# A nanobody against an HTH LuxR-type domain

The starting design was a 116-residue nanobody set against a largely helical surface of a bacterial HTH LuxR-type domain-containing protein. All structures and binding effects described here were computed, and none was measured.

Target sequence: MAMPGTSRTTDSPRGVRLTPTEVKVLSLIAQGHSSQEAADKMVVSKRTVDFHLANIYQKLQVNNRVQALRAATRLGLIPFEPFFGHGQGEA

Starting nanobody: QLQLVESGGGLVQAGGSMRLSCAASGTISDYVMGWHRQAPGKQRELVAKILDDATIYDDSVKGRFTISRDNTKNTVYLQMNSLKVEDTAVYYCAAEPVLDPDRWYWGQGTQVTVSS

Co-folded model of the target and the binder:
């Protein structure tokens, strides 16, 4: 069992790190929001959300948002697997 | 056809600063603009990229490098501070279209050499 201080210095599983912005984007997508809906909540453009999603996909080595949510959940990069929704206004 | 021309590279001592510029031949607002670098014996890697006001940095340069753009001049900049010998590389400007990500445009590159 790792000491509390030493566990904080351990690298993330598989070396993948998401920035706070990337976690926020991915969390909104996990709630079933489209890219446009996430953009509205973050007060940015849809293309800014898509810019971050593209970087998330590259970091996770996946090709779409469903794969990204699955990978991020498996790696503990976002909370417990949330409701996916039913493809509302795919962006 | 977008053309990109880098400038500002050269020799600098470790701990120093340098600013790279990338002049584009046309409007850059619909491109993800970026800087990549290739060190001797290594693969080309992303340094930083920007779309509108959003930026992404490689972890190795975060806090030391700043990417910026001036759309009125169709120019992208890379301010490099606290330079390390490990930053020695050829730096390339890149443009990735927002709507067609398979067709990238690249500059010829500019050499940055950081001496200890």
């Amino acid at each position: 069992m790792a000491m509390p201080g030493t566990s904080r210095t351990t690298d993330s599983p598989r070396g993948v790190r998401l920035t706070p912005t990337e976690v926020k984007v991915l969390s909104l997508i996990a709630q079933g929001h489209s890219s446009q809906e996430a953009a509205d909540k973050m007060v940015v453009s849809k293309r800014t959300v898509d810019f971050h999603l593209a970087n998330i996909y590259q970091k996770l080595q996946v090709n779409n948002r469903v794969q990204a949510l699955r990978a991020a959940t498996r790696l503990g990069l976002i909370p417990f697997e949330p409701f996916f929704g039913h493809g509302q206004g795919e962006a | 056809q977008l053309q990109l021309v880098e400038s500002g590279g050269g020799l600098v001592q470790a701990g120093g600063s340098m600013r790279l510029s990338c002049a584009a031949s046309g409007t850059i607002s619909d491109y993800v603009m970026g800087w990549h670098r290739q060190a001797p014996g290594k693969q080309r890697e992303l340094v930083a990229k920007i779309l509108d006001d959003a930026t992404i940095y490689d972890d190795s340069v975060k806090g030391r490098f700043t990417i910026s753009r001036d759309n009125t001049k169709n120019t992208v900049y890379l301010q490099m501070n606290s330079l390390k010998v490990e930053d020695t590389a050829v730096y390339y400007c890149a443009a990735e279209p927002v709507l067609d990500p398979d067709r990238w445009y690249w500059g010829q590159g500019t050499q940055v050499t950081v001496s200890s």

Residues are numbered sequentially along each chain, not by an antibody scheme. The interface centered on target Phe51, surrounded by the binder's Val32 from CDR1 and Lys49, Leu51, Ala54 and Ile56 from CDR2. Target Arg47 lay against binder Leu51, formed salt bridges with Asp30 and Asp52, and shared a backbone hydrogen bond with Ser29. Binder Lys49 and Ile56 also met target Asn55, while framework Asp59 paired with target Arg17.

Each mutant was made from, and compared with, the best design so far, called the incumbent. Substituted residues always belong to the binder.

## CDR2 and target Phe51

The first mutant combined L51F, A54V and I56Y, enlarging three side chains that touched target Phe51. By the model, it was far less likely to bind. No reliable pose emerged, so crowding around the target's ring is only a plausible explanation.

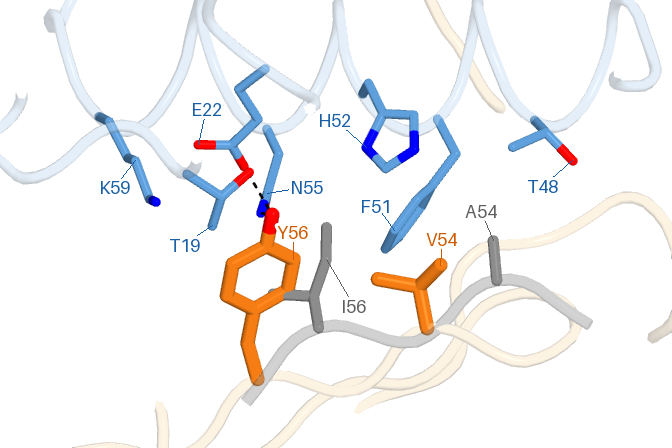
I56Y and A54V near target Phe51, His52 and Asn55, with old side chains gray, new ones orange and target residues blue. Only one of the repeated predictions is pictured each time, with dashes for its possible hydrogen bonds; the discussion ignores those that don't recur across predictions.

L51T and I56L altered the leucine between target Arg47 and Phe51 and the isoleucine between target Phe51 and Asn55. The pair was computed to be strongly unfavorable, and the nanobody could not be placed with confidence. Threonine offers less nonpolar surface and leucine branches differently from isoleucine, so either could have loosened the fit.

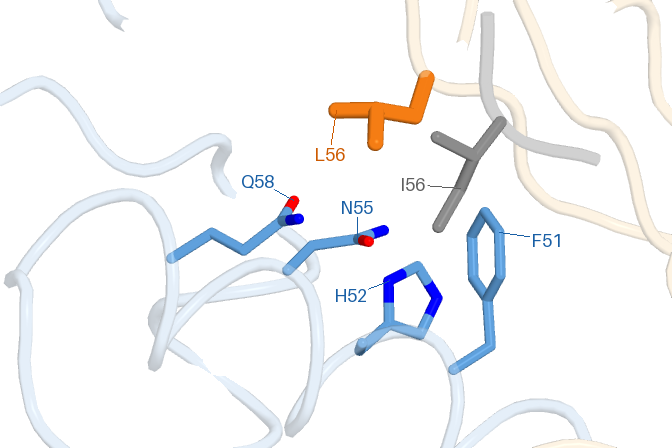
I56L beside target Phe51, His52, Asn55 and Gln58.

L51Y and A54Y put tyrosines in place of two aliphatic neighbors of target Phe51. Predicted binding became much less likely, with no dependable structure. There may have been too little room for two more rings.

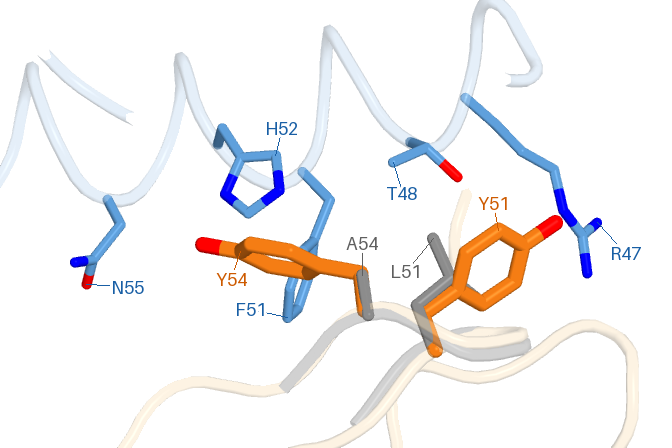
L51Y and A54Y laid onto the incumbent's pose, near target Arg47, Thr48 and Phe51.

A54V and I56Y were then tried with Leu51 intact, changing residues that together met target Phe51 and Asn55. This was also computed to be highly unfavorable, and the pose was uncertain. The pair therefore sufficed for a large loss without L51F, perhaps through added bulk.

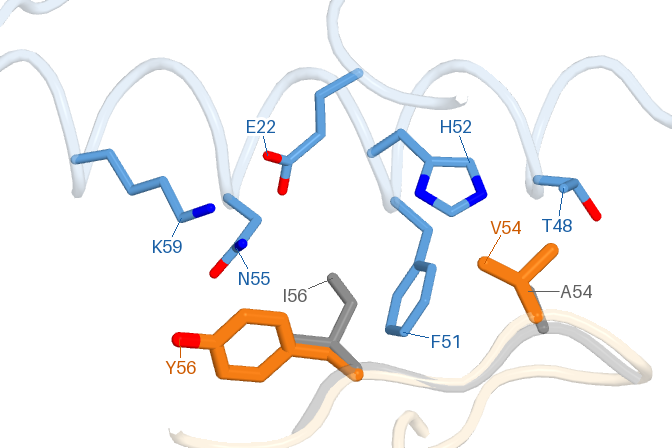
A54V and I56Y superimposed on the incumbent's pose, near target Phe51, His52 and Asn55.

I50P replaced a residue that only grazed target Phe51, while I56V shortened one resting on target Phe51 and Asn55. The model made this mutant far less likely to bind and gave it no settled position. Proline may have distorted the CDR2 backbone, although lost packing at position 56 could also have mattered.

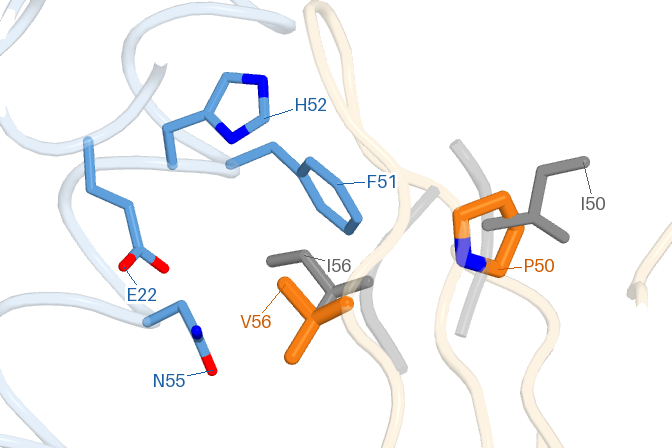
I50P and I56V laid onto the incumbent's pose, with target Phe51, His52 and Asn55.

A54G removed a methyl group beside target Phe51, and L99P changed a CDR3 residue with no lasting target contact. Their computed effect was strongly unfavorable. The new contacts were unclear, but both substitutions alter backbone freedom and might have reshaped their loops.

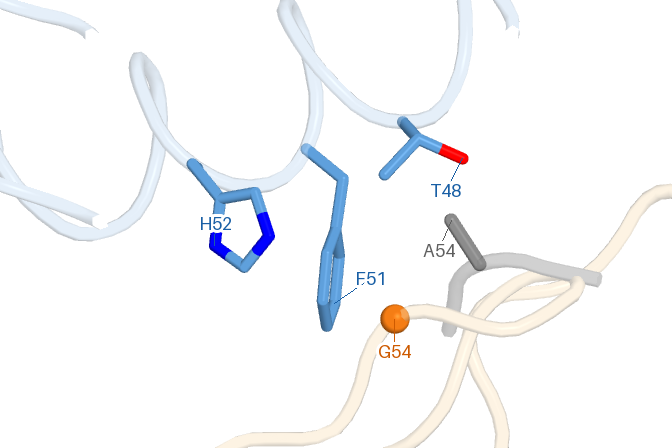
A54G near target Thr48, Phe51 and His52.

V32S, L51D and I56Y exchanged three hydrophobic partners of target Phe51. Binding was much less likely, by the model, and no trustworthy complex resulted. Serine and aspartate would probably be costly to bury against an aromatic ring.

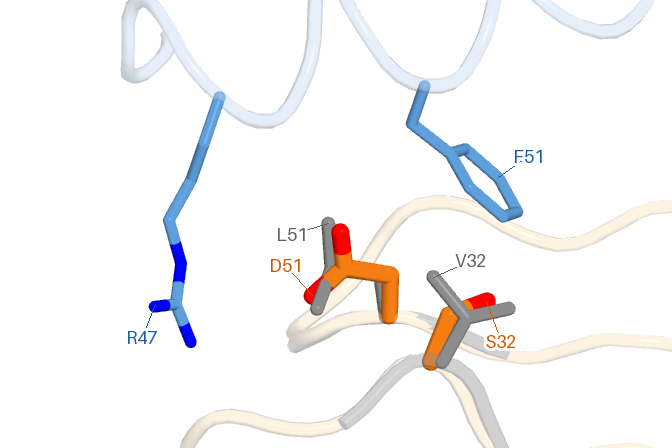
V32S and L51D superimposed on the incumbent's pose, beside target Arg47 and Phe51.

## CDR3 and the surface around target Arg47

L51F enlarged the leucine touching target Arg47 and Phe51, while P97D replaced a CDR3 proline without a steady target partner. The combination was computed to be very unfavorable. With no reliable pose, crowding at position 51 could not be distinguished from a disturbed CDR3.

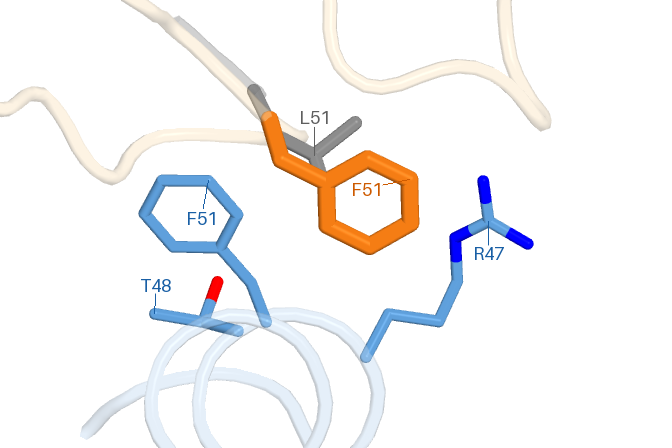
L51F beside target Arg47, Thr48 and Phe51.

D30Q and D52L neutralized the aspartates paired with target Arg47, and V98E put an acid where valine had brushed that arginine. This mutant was far less likely to bind, by the model, and its placement was unresolved. The new glutamate apparently could not stand in for the original salt bridges.

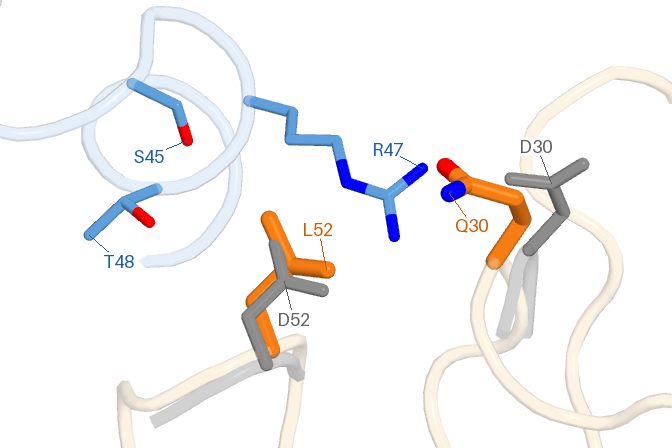
D30Q and D52L laid onto the incumbent's pose, near target Ser45, Arg47 and Thr48.

E96G and D100S removed two CDR3 acids, neither in steady contact with the target. The change was computed to be strongly favorable, and the mutant became the incumbent. Gly96 and Ser100 made no steady contact either, but binder Val98 now packed against target Asp50 and Phe51, and Leu99 against target Asp50. Less negative charge may have eased the loop's approach to that aspartate, or glycine may have allowed a better conformation. Neither substitution was tested alone.

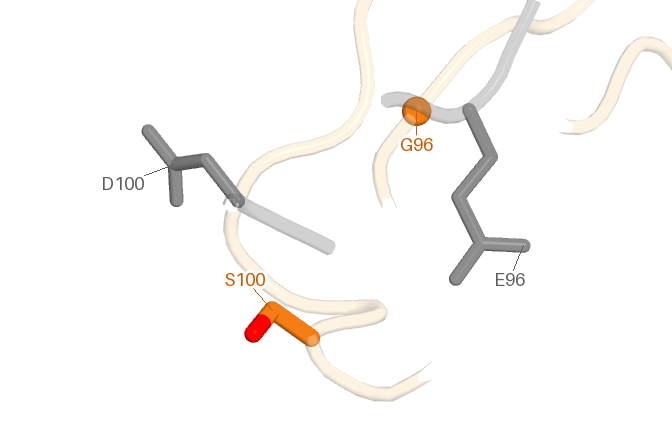
E96G and D100S, with no target residue close enough to be drawn.

On this background, L51F changed the contact with target Arg47 and Phe51, and L99G removed a side chain lying on target Asp50 and Ala54. The model judged the mutant less likely to bind. The new phenylalanine kept the leucine's partners, but Gly99 only skimmed target Ala54, and binder Lys49 lost its packing against target Asn55. The larger ring may have displaced CDR2.

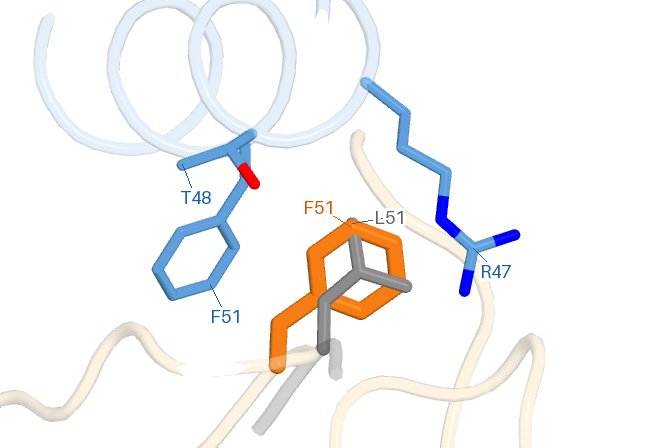
L51F with target Arg47, Thr48 and Phe51.

L99G was next combined with S29N, at the backbone hydrogen bond to target Arg47, and I50M, at a glancing contact with target Phe51. This mutant was more likely to bind, by the model, and all three substitutions passed into the new incumbent. Asn29 kept the hydrogen bond, Met50 remained marginal, and Gly99 gave up the leucine's packing. These contacts did not explain the gain, although the result suggested that L51F had been the preceding mutant's liability.

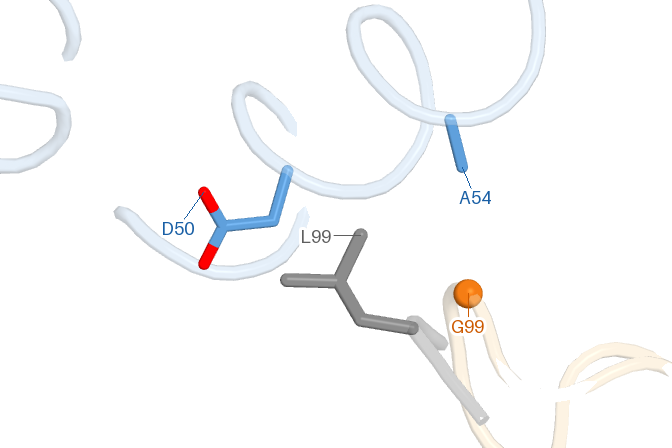
L99G near target Asp50 and Ala54.

## CDR1 and CDR2 along the target helix

N29S restored serine at the backbone contact with target Arg47, while L51F and A54S changed two residues bordering target Phe51. Together they were computed to be highly unfavorable, leaving no convincing pose. Bulk at position 51 or polarity at 54 may have spoiled the packing, and the reversion could have contributed.

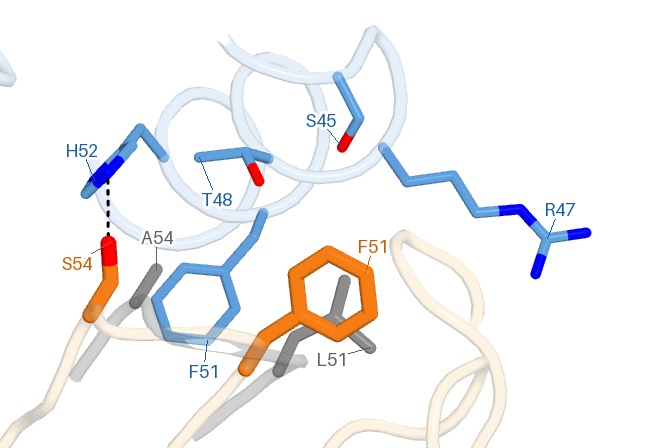
L51F and A54S near target Arg47, Thr48, Phe51 and His52.

M50I reversed a substitution at the fringe of target Phe51, and L51F again replaced the leucine spanning target Arg47 and Phe51. Modelled binding became far less likely. The phenylalanine reached both partners, but the nanobody shifted, Ile50 had no steady contact, and binder Lys49 no longer packed against target Asn55. The ring seemed to fit only at the expense of neighboring contacts.

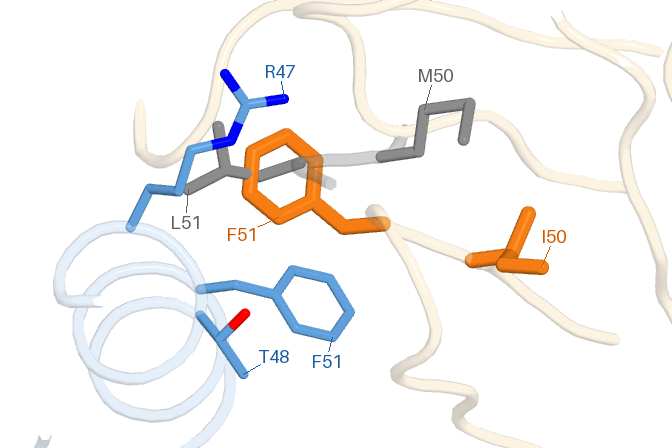
M50I and L51F beside target Arg47, Thr48 and Phe51.

D52Q replaced an aspartate salt-bridged to target Arg47, and T55I a threonine that scarcely reached target Phe51. The computed effect was strongly unfavorable. Gln52 barely met the arginine, Ile55 stayed peripheral, and the backbone hydrogen bond to target Arg47 passed from binder Asn29 to Asp30. Loss of the charge pair was the likeliest cause, consistent with the mutant containing D52L.

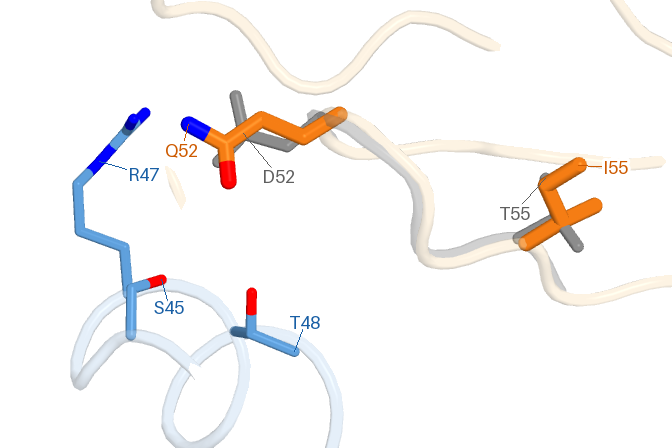
D52Q and T55I near target Ser45, Arg47 and Thr48.

I56Y enlarged the residue on target Phe51 and Asn55, and G99P replaced the glycine that skimmed target Ala54. The pair was computed to be about neutral, so the incumbent stayed. Tyr56 kept the old partners and added target Lys59, while Pro99 lay against target Asp50 and Phe51. However, binder Val98 lost those same contacts, and Lys49 its packing with target Asn55. Gains and losses probably cancelled. Tyrosine could thus fit at position 56, at least here, which cast more suspicion on A54V in the earlier pairing.

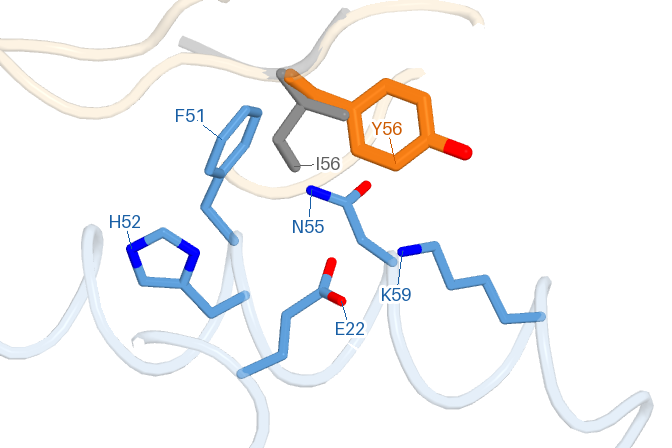
I56Y with target Phe51, Asn55 and Lys59.

N29R changed the residue hydrogen-bonded to target Arg47, and I56M replaced the branched side chain on target Phe51 and Asn55. By the model, this mutant was less likely to bind. Arg29 preserved the backbone bond, but Met56 lay against target Asn55 and Lys59, away from Phe51, and binder Lys49 again lost its packing with target Asn55. Poorer coverage of the ring may have been responsible, as may a positive charge near the target's arginine.

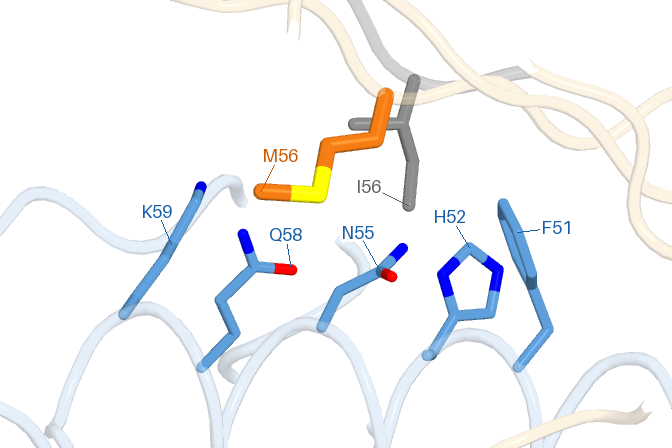
I56M near target Phe51, Asn55, Gln58 and Lys59.

## The interface as a whole

The best design carried S29N, I50M, E96G, L99G and D100S. It had a confidently predicted interface and was, by the model, far more likely to bind than the start.

Final nanobody: QLQLVESGGGLVQAGGSMRLSCAASGTINDYVMGWHRQAPGKQRELVAKMLDDATIYDDSVKGRFTISRDNTKNTVYLQMNSLKVEDTAVYYCAAGPVGSPDRWYWGQGTQVTVSS

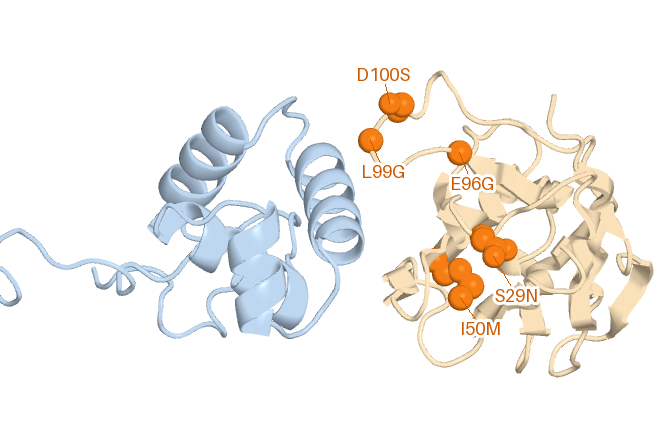
The final complex, with the target pale blue, the binder pale orange and side chains that differ from the start as orange spheres.

The predictions favored a compact, largely nonpolar surround for target Phe51, built from binder Val32, Leu51, Ala54, Ile56 and Val98. Binder Lys49 joined that packing and hydrogen-bonded to target Asn55. Acids suited the target's arginines, with binder Asp30 and Asp52 facing Arg47, and Asp59, which was never varied, facing Arg17. The backbone bond at binder position 29 persisted with serine, asparagine or arginine. Near target Asp50, the preference was for a less acidic CDR3, with small neutral residues at 96 and 100 and no need for a large side chain at 99.

Because substitutions came in groups, individual cautions remain inferences. The predictions favored keeping binder Leu51 and Ala54, since every mutant that altered either fared worse. They also weighed against neutralizing binder Asp52, placing proline at position 50, or drawing position 56 away from target Phe51.